Designing a minibinder against a fish membrane cofactor protein-like target

The surface this binder covers has two main parts: a helix near the target's C-terminus, rich in aromatic side chains, and a neighbouring patch of strand, loop and short helix that carries aspartates. The target is membrane cofactor protein-like isoform X1 from Pseudochaenichthys georgianus, and the binder is a helical protein of 92 residues. Every structure and effect described here comes from a computational model, and none has been verified by experiment.

Target sequence: MAASFLLLLTSVGLFLSAQAQDCSRPVGGENMGLKGDAVLLESFPDGKKVAFACDVGFVAAGGSASVTCTAGSWSALRMTCDKVDCKEPYVKFGHWDSGSRGPYTYKTTVTFKCNEGYRMTNSATITCEINERWEPELPKCEAVPADKTTTTKSPESTKKPTGRGHFNICLVREINDYYGMFDLFTAQWLDWS

Starting binder: SKEEGMRVFFGGLLRISEHVPDPELAKIFKEAVDAYEENGSKVDFVEYFEEIFKRIDFELFKLLHQMMLAAKNGDYKKALKLLEKIIKKIQQ

The predicted pose of the binder on its target:
């Protein structure tokens, strides 16, 4: 009787000690937040893995962005978030024309021009992007064969004012109240974003 | 903060994308969320919203609008309640 009762108590105790424990919402570092729909939750089950993402204009540095819940405790978060800082762009056979001269933070733009005797083969304007890269890519200048540097005989742009919205007007005539609400939504989104 | 509100709003859109039965609409929601996670709020989301709103009824539009405003204003409890209403409605 006593031995059987002791076995029941120890079995119940082992069962309870094996139960998983939920974690509370993990605390991130500066300039970051929970990624995805994890931001919506206040409690996380044992074994759950969640990730942090840097705020806009910051880039991840250090180790893992993820943490895992184990028995009520989160693993260590190693990621930090540093302000985006693109390296000084260098363009062989070219030089700065306009835009930023530094420091180069998120969405900073720089425009280059090729030296005399060279022509640009790709985009002249680059932007410092979230991954600390210049997008679309660094400008490239290549030599122009002699006698080909310029001829401005054909210029004229028959450019018309940019037409716009005309197709949208034709497409939206079916639901006026609905599109009035969409215009309000859009205005409030643009004010926010 | 604006960043926290944006995360809450797009977290909500991610949740919606997982429950929408129309696979084309679910794809549009998911693409908007992926663009946000990759590029932040600088993406032109108006085109994504236009495509979404062409495909939803008036009541769902109102709930999405109210959820966006709640997230914008930092009222995250209200945003979560609105999200629950949205999920319930799309599961009907």
């Amino acid at each position: 009787m006593a031995a059987s009762f002791l076995l029941l108590l120890t079995s119940v105790g082992l069962f309870l000690s094996a139960q998983a424990q939920d974690c509370s919402r993990p605390v991130g570092g500066e300039n970051m937040g929970l990624k995805g729909d994890a931001v919506l939750l206040e409690s996380f089950p044992d074994g759950k893995k969640v990730a942090f993402a840097c705020d806009v204009g910051f880039v991840a540095a250090g180790g893992s962005a993820s943490v895992t819940c184990t028995a009520g405790s989160w693993s260590a978060l190693r990621m930090t978030c540093d302000k985006v800082d693109c390296k000084e762009p260098y363009v062989k056979f070219g030089h700065w024309d306009s835009g930023s001269r530094g420091p180069y933070t998120y969405k900073t733009t720089v425009t280059f021009k090729c030296n005399e005797g060279y022509r640009m083969t790709n985009s002249a304007t680059i932007t410092c992007e979230i991954n600390e890269r210049w997008e679309p890519e660094l400008p490239k200048c290549e030599a122009v064969p002699a006698d080909k540097t310029t001829t401005t005989k054909s210029p004229e742009s028959t450019k018309k004012p940019t037409g716009r919205g005309h197709f949208n007007i034709c497409l939206v005539r079916e639901i006026n109240d609905y599109y009035g609400m969409f215009d309000l939504f859009t205005a409030q989104w643009l004010d926010w974003s | 903060s604006k960043e926290e509100g944006m995360r809450v709003f797009f977290g909500g859109l991610l949740r919606i994308s997982e429950h929408v039965p129309d696979p084309e609409l679910a794809k549009i929601f998911k693409e908007a969320v992926d663009a946000y996670e990759e590029n932040g709020s600088k993406v032109d989301f108006v085109e994504y919203f236009e495509e979404i709103f062409k495909r939803i009824d008036f009541e769902l539009f109102k709930l999405l609008h109210q959820m966006m405003l709640a997230a914008k204003n930092g009222d995250y409890k209200k945003a979560l309640k609105l999200l629950e209403k949205i999920i319930k409605k799309i599961q009907q």

All swaps are in the binder. Each variant is made from, and compared with, the current lead, which at first is the starting binder.

Is the p.Glu37Leu/p.Lys72Ala/p.Leu80Gln variant expected to keep, gain or lose binding?

Prediction: Likely to lose a great deal. The model cannot place it reliably. In the lead, binder Glu37 and Leu80 rest against target Lys35 and Leu40. Binder Lys72 forms a salt bridge with target Asp191, hydrogen-bonds to the Gln188 backbone and lies against Trp192. Alanine offers neither charge nor reach, though no single swap can be blamed.

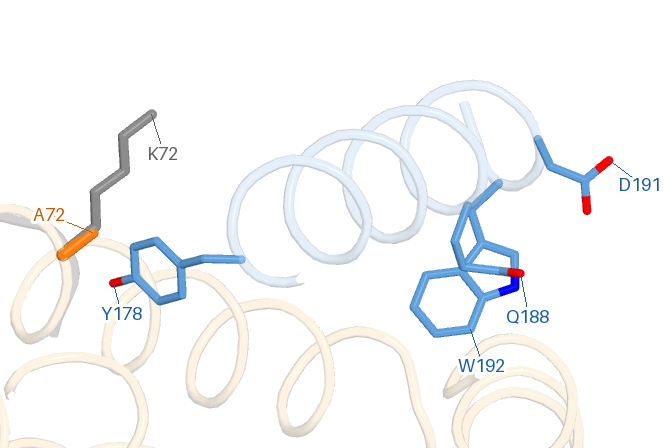
The p.Lys72Ala site with target Gln188, Asp191 and Trp192; in close-ups, the old side chain is gray, the new one orange and target residues blue. Dashes in these pictures mark polar contacts in a single prediction; the text counts only contacts that most of the models share.

With p.Glu37Lys/p.Glu50Asp/p.Met68Gln, does the binder become less sticky?

Prediction: Yes, far less sticky, with no dependable pose. Binder Met68, in helix 4, nestles among target Phe185, Gln188, Trp189 and Trp192, a mostly greasy setting that may suit glutamine poorly. The other swaps could contribute by putting a positive charge beside target Lys35 and shortening the side chain against target Phe182.

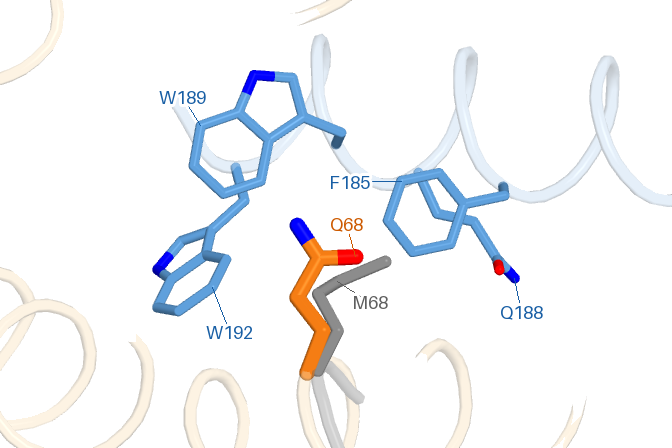
The p.Met68Gln swap, overlaid on the earlier pose, with target Phe185, Gln188, Trp189 and Trp192.

In which direction does p.Leu80Gln alone shift predicted affinity?

Prediction: Downward; affinity likely drops. In helix 5, glutamine still touches target Leu40 and adds a hydrogen bond to its backbone, but binder Arg15 loses contact with that leucine. The new bond apparently does not repay the loss of nonpolar packing.

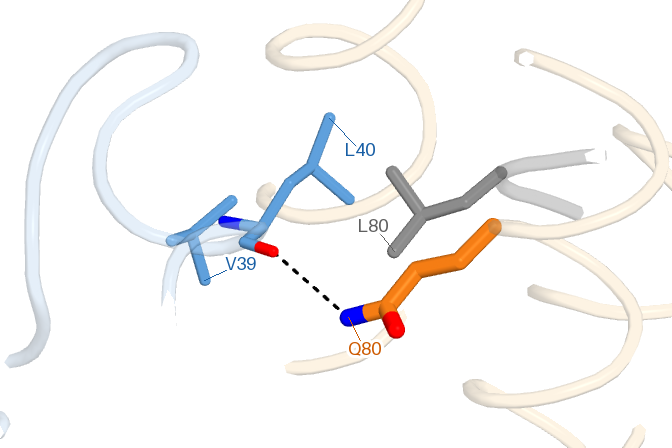
The p.Leu80Gln swap with target Val39 and Leu40.

Does p.Met6Phe/p.Arg7Phe/p.Phe53Lys make the binder stickier?

Prediction: No, much less sticky, and its placement is uncertain. In the lead's helix 1, Met6 meets target Trp189, Trp192 and Ser193, while Arg7 pairs with target Asp55 and hydrogen-bonds to the backbones of Ala53 and Cys54. Phenylalanine cannot supply those polar bonds. The ring of binder Phe53, against target Tyr178, Phe182 and Phe185, goes too, so the cause remains unresolved.

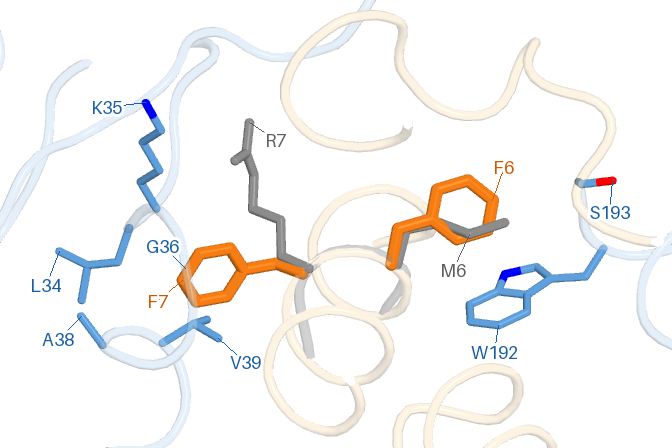
The p.Arg7Phe and p.Met6Phe swaps, overlaid on the earlier pose, with target Lys35, Gly36, Trp192 and Ser193.

Claim: p.Glu18Lys and the current lead are expected to bind about equally. True or false?

Prediction: False; the variant binds better. Binder Glu18, in helix 1, holds a negative charge close to target Asp37. Lysine turns that likely repulsion into a salt bridge, and this variant becomes the current lead.

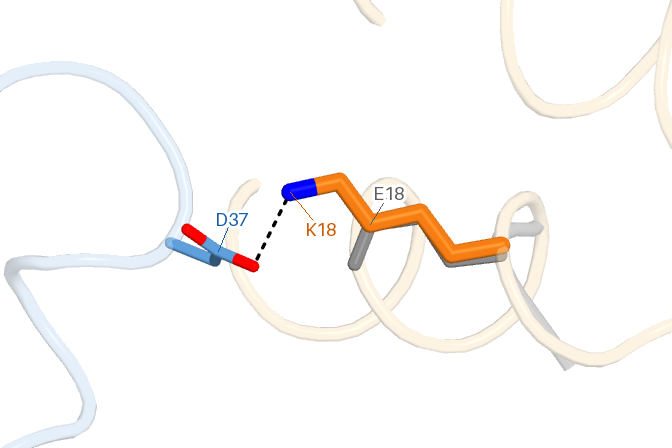
The p.Glu18Lys swap with target Asp37.

Should p.Glu3Ala/p.Phe45Gln/p.Phe53Arg keep, gain or lose binding?

Prediction: Likely to gain binding. Alanine at binder position 3 still touches target Asp55, without the opposing negative charge. In helix 3, Gln45 keeps the contact with target Trp189. Arg53 gives up target Phe185 but retains Phe182, lies along Tyr178 and Tyr179, and makes a backbone hydrogen bond to Tyr178. Charge relief is a plausible contributor, but the swaps are not separated, and all three carry forward.

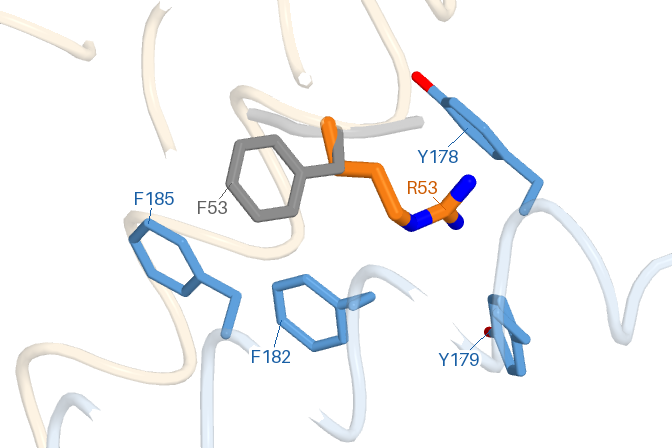
The p.Phe53Arg swap with target Tyr178, Tyr179, Phe182 and Phe185.

Does the binder become less sticky with p.Ser41Ile/p.His65Phe?

Prediction: Yes, far less sticky, and the model settles on no clear arrangement. Binder Ser41, in a loop, has no consistent target partner. Binder His65, in helix 4, rests on target Leu184 and Phe185 and hydrogen-bonds to Gln188. Phenylalanine cannot make that bond, which may matter, although this pair does not isolate it.

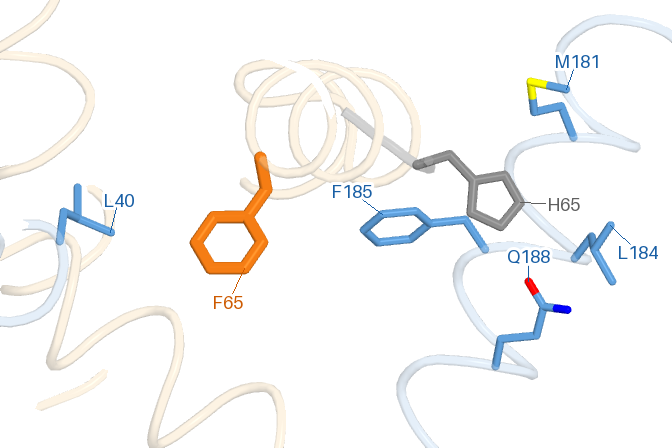
The p.His65Phe swap, overlaid on the earlier pose, with target Leu184, Phe185 and Gln188.

Which way does p.Met6Tyr move predicted affinity?

Prediction: Sharply downward, leaving no trustworthy pose. Flexible binder Met6 fits against target Trp189 and Trp192, where a broad, rigid ring probably lacks room. The earlier loss in the variant containing Phe6 is consistent with this.

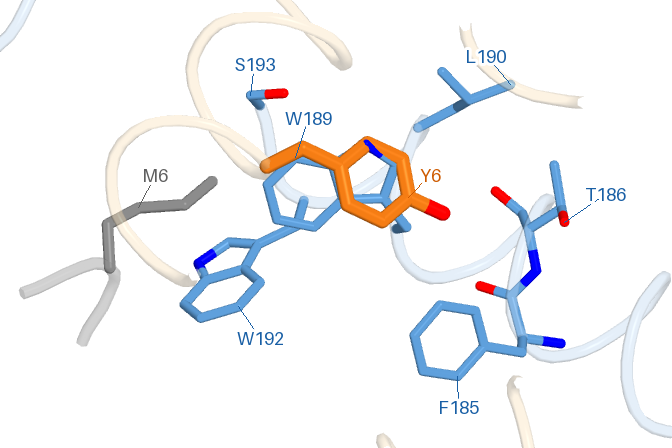
The p.Met6Tyr swap, overlaid on the earlier pose, with target Trp189, Trp192 and Ser193.

Does p.Arg15Tyr make the binder stickier?

Prediction: No, about equally sticky. Tyrosine keeps the contact with target Leu40 but gives up arginine's salt bridge and backbone hydrogen bond to Asp37. Binder Phe9 also slips off target Trp189. Arginine's bonds seem dispensable, perhaps because binder Lys18 already pairs with Asp37. The lead keeps Arg15.

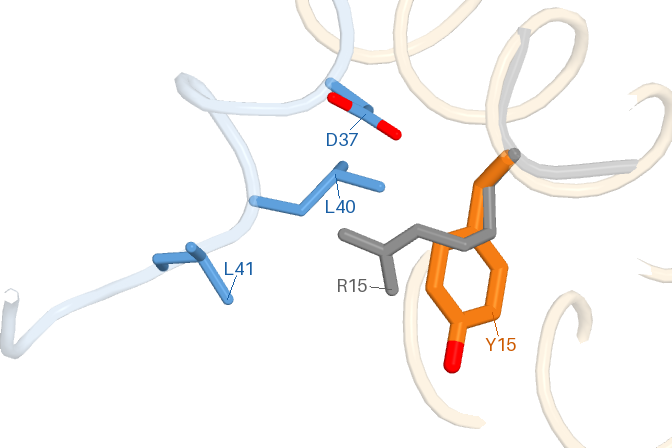
The p.Arg15Tyr swap with target Asp37, Leu40 and Leu41.

Claim: p.Asp57Tyr leaves predicted binding about where it is. True or false?

Prediction: False; the variant binds far worse and cannot be positioned with confidence. Binder Asp57 only grazes target Tyr178, so the contacts do not explain the loss. The aspartate might help shape the binder's own loop leading into helix 4.

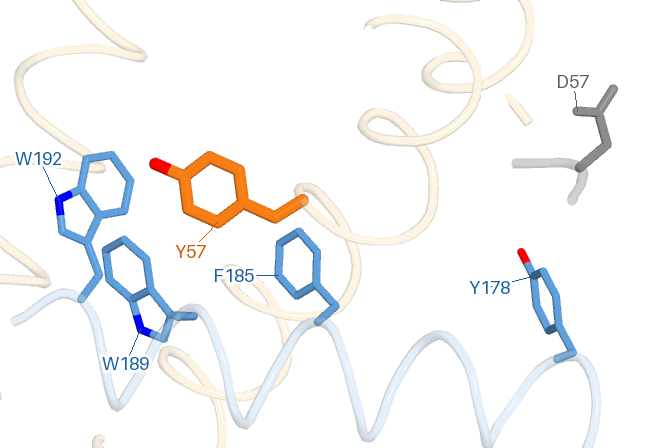
The p.Asp57Tyr swap, overlaid on the earlier pose, with target Tyr178 and Phe185.

Is p.Gly5Phe/p.Gly11Tyr/p.Glu50Trp expected to keep, gain or lose binding?

Prediction: Likely to lose binding, and the pose changes. Binder Gly5 skims target Trp192, whereas Phe5 finds no stable partner. Gly11 lies lightly against target Gly36, Asp37, Val39 and Leu40, whereas Tyr11 presses on Lys35, Gly36 and Val39. Binder position 50 leaves target Phe182 and merely brushes Val172. Together, the added rings may prevent the original close approach.

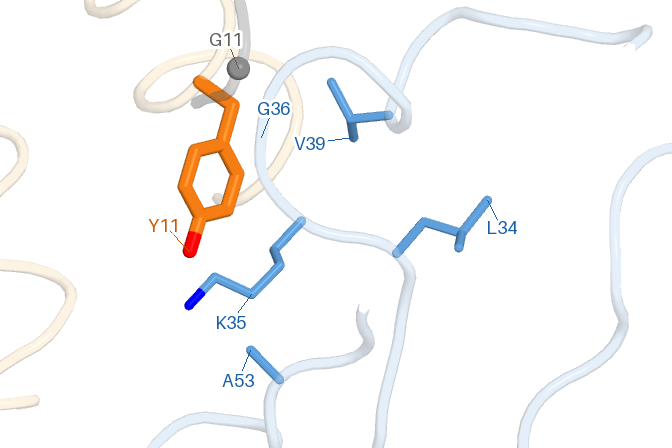
The p.Gly11Tyr swap, with the old binder overlaid on the new pose, beside target Lys35, Gly36 and Val39.

With p.Glu37Gln/p.Lys62Arg/p.Met68Trp, does the binder become less sticky?

Prediction: Yes, less sticky. Binder position 37 stays marginal near target Gly36, and position 62 loses its faint touch on Met181. Trp68 meets the same target residues as methionine, but binder Phe9 loses target Trp192, Leu69 loses Gln188, and Arg7 loses its bond to the Ala53 backbone. The larger ring may be wedging its neighbours away, though it is not tested alone.

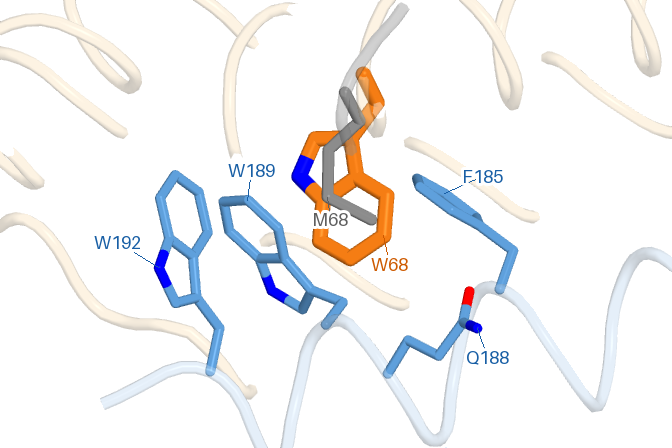
The p.Met68Trp swap with target Phe185, Gln188, Trp189 and Trp192.

In which direction does p.Lys72Arg shift predicted affinity?

Prediction: Neither direction; affinity is likely about unchanged. Arginine reproduces lysine's contacts with target Asp191, Trp192 and the Gln188 backbone, so either long, positive side chain seems to serve. Lys72 stays in the lead.

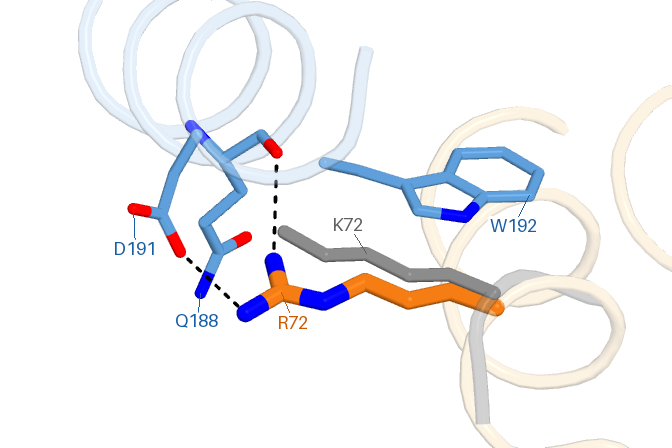
The p.Lys72Arg swap with target Gln188, Asp191 and Trp192.

Does p.Lys42Gln make the binder stickier?

Prediction: No, about equally sticky. This binder loop residue trades hydrogen bonds to target Trp189 and Leu190 for one to Ser193, while binder Lys2 gains a bond to the Trp192 backbone. The exchanges may roughly cancel, and the swap is not kept.

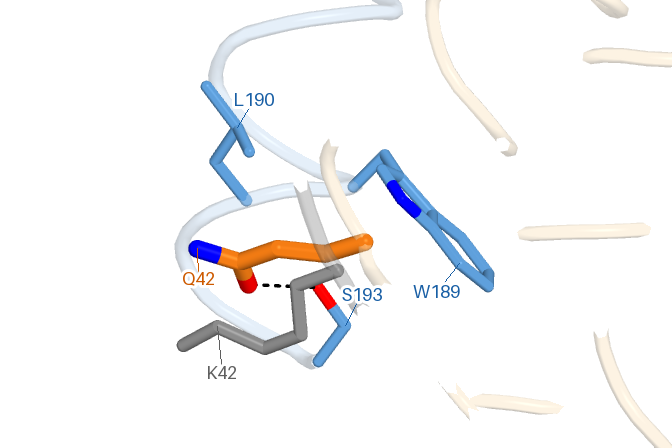
The p.Lys42Gln swap with target Trp189, Leu190 and Ser193.

Claim: p.Lys2Arg and the current lead should bind about equally. True or false?

Prediction: True, about equally. Near the binder's N-terminus, both side chains lie against target Trp192. Arginine leaves target Ser193 and hydrogen-bonds to the Trp192 backbone instead, an apparently equivalent arrangement. The lead is unchanged.

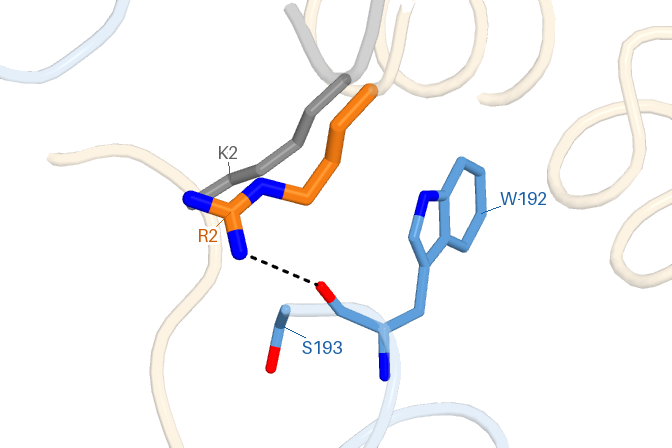
The p.Lys2Arg swap with target Trp192 and Ser193.

Should p.Ser41Ile/p.Leu83Ile keep, gain or lose binding?

Prediction: Likely to gain binding, and both swaps join the lead. Unlike serine, binder Ile41 engages the target, resting on Ser193 and hydrogen-bonding through its backbone to Tyr106 and Lys107. Binder Lys42 trades its bonds to target Trp189 and Leu190 for contact with Glu129 and a salt bridge with Glu135. In helix 5, Ile83 firms up a light contact with target Leu40. Neither swap earns sole credit, but Ile41's presence here suggests that p.His65Phe drove the earlier pair's loss.

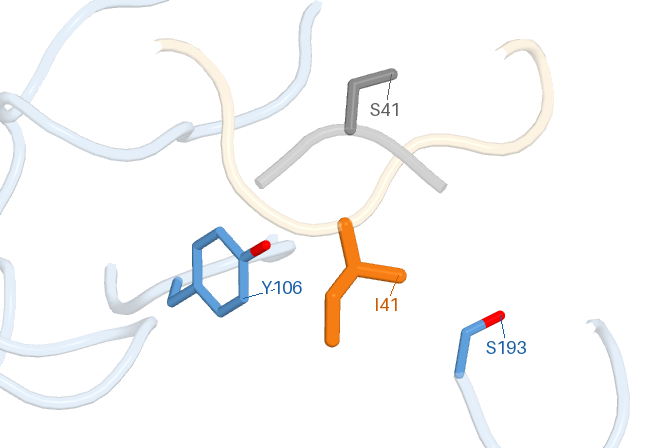
The p.Ser41Ile swap with target Tyr106 and Ser193.

With p.Arg15Glu, does the binder become less sticky?

Prediction: Yes, less sticky. In this lead, binder Arg15 simply rests on target Leu40. Glutamate keeps that contact but brings negative charge close to target Asp37, and binder Lys62 loses touch with Met181. Since neutral tyrosine is tolerated, repulsion is a likelier cause than the missing positive charge.

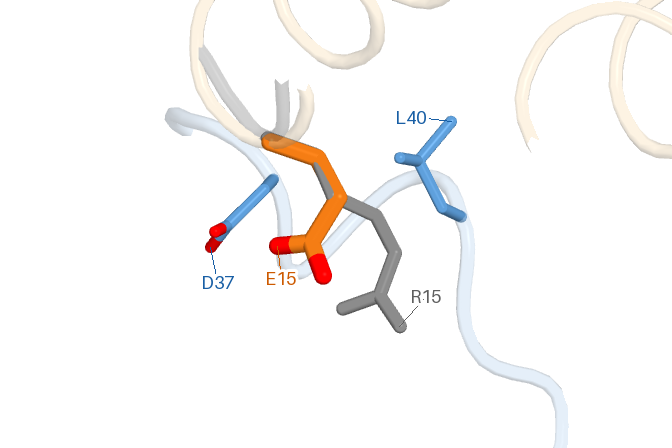
The p.Arg15Glu swap with target Asp37 and Leu40.

The best design overall carries p.Glu3Ala/p.Glu18Lys/p.Ser41Ile/p.Phe45Gln/p.Phe53Arg/p.Leu83Ile. It is predicted to bind far better than the starting binder, with a confidently modelled interface.

Final binder: SKAEGMRVFFGGLLRISKHVPDPELAKIFKEAVDAYEENGIKVDQVEYFEEIRKRIDFELFKLLHQMMLAAKNGDYKKALKLIEKIIKKIQQ

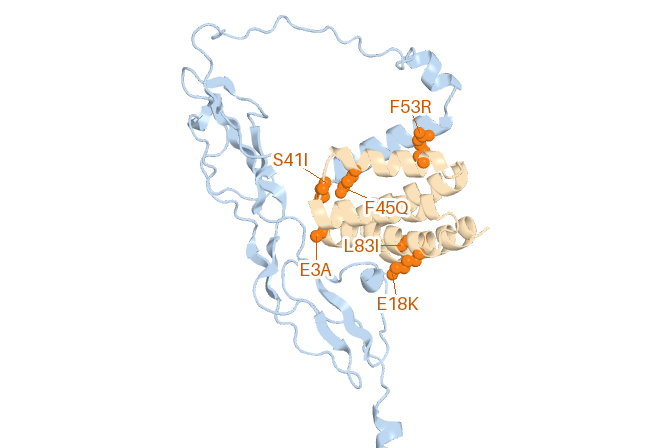
The whole final complex, with the target pale blue, the binder pale orange and side chains that differ from the start as orange spheres.

The predictions favor a snug, largely nonpolar cover for target Met181, Phe182, Phe185, Trp189 and Trp192. Binder Phe9, Phe10, Phe49, Phe58 and Phe61 supply it, though they are never varied, together with flexible methionines at 6 and 68. At the rim, the predictions favor keeping His65 to hydrogen-bond with target Gln188, and lysine or arginine at binder position 72 for Asp191.

On the neighbouring patch, they favor positive charge facing the target's aspartates: binder Lys18 for Asp37 and, on less direct evidence, Arg7 for Asp55. Target Leu40 appears to want nonpolar partners such as binder Leu80 and Ile83, and Ile41 accompanies a closer loop contact with target Tyr106 and Lys107. Binder positions 2 and 42 tolerate the modest changes tried.

The predictions argue against acids at binder positions 15 and 18, glutamine at 80, and tyrosine at 6 or 57. More tentatively, because the evidence comes from combined swaps, they discourage an acid at 3, replacing His65 or Met68, and large rings at 5, 11 and 50.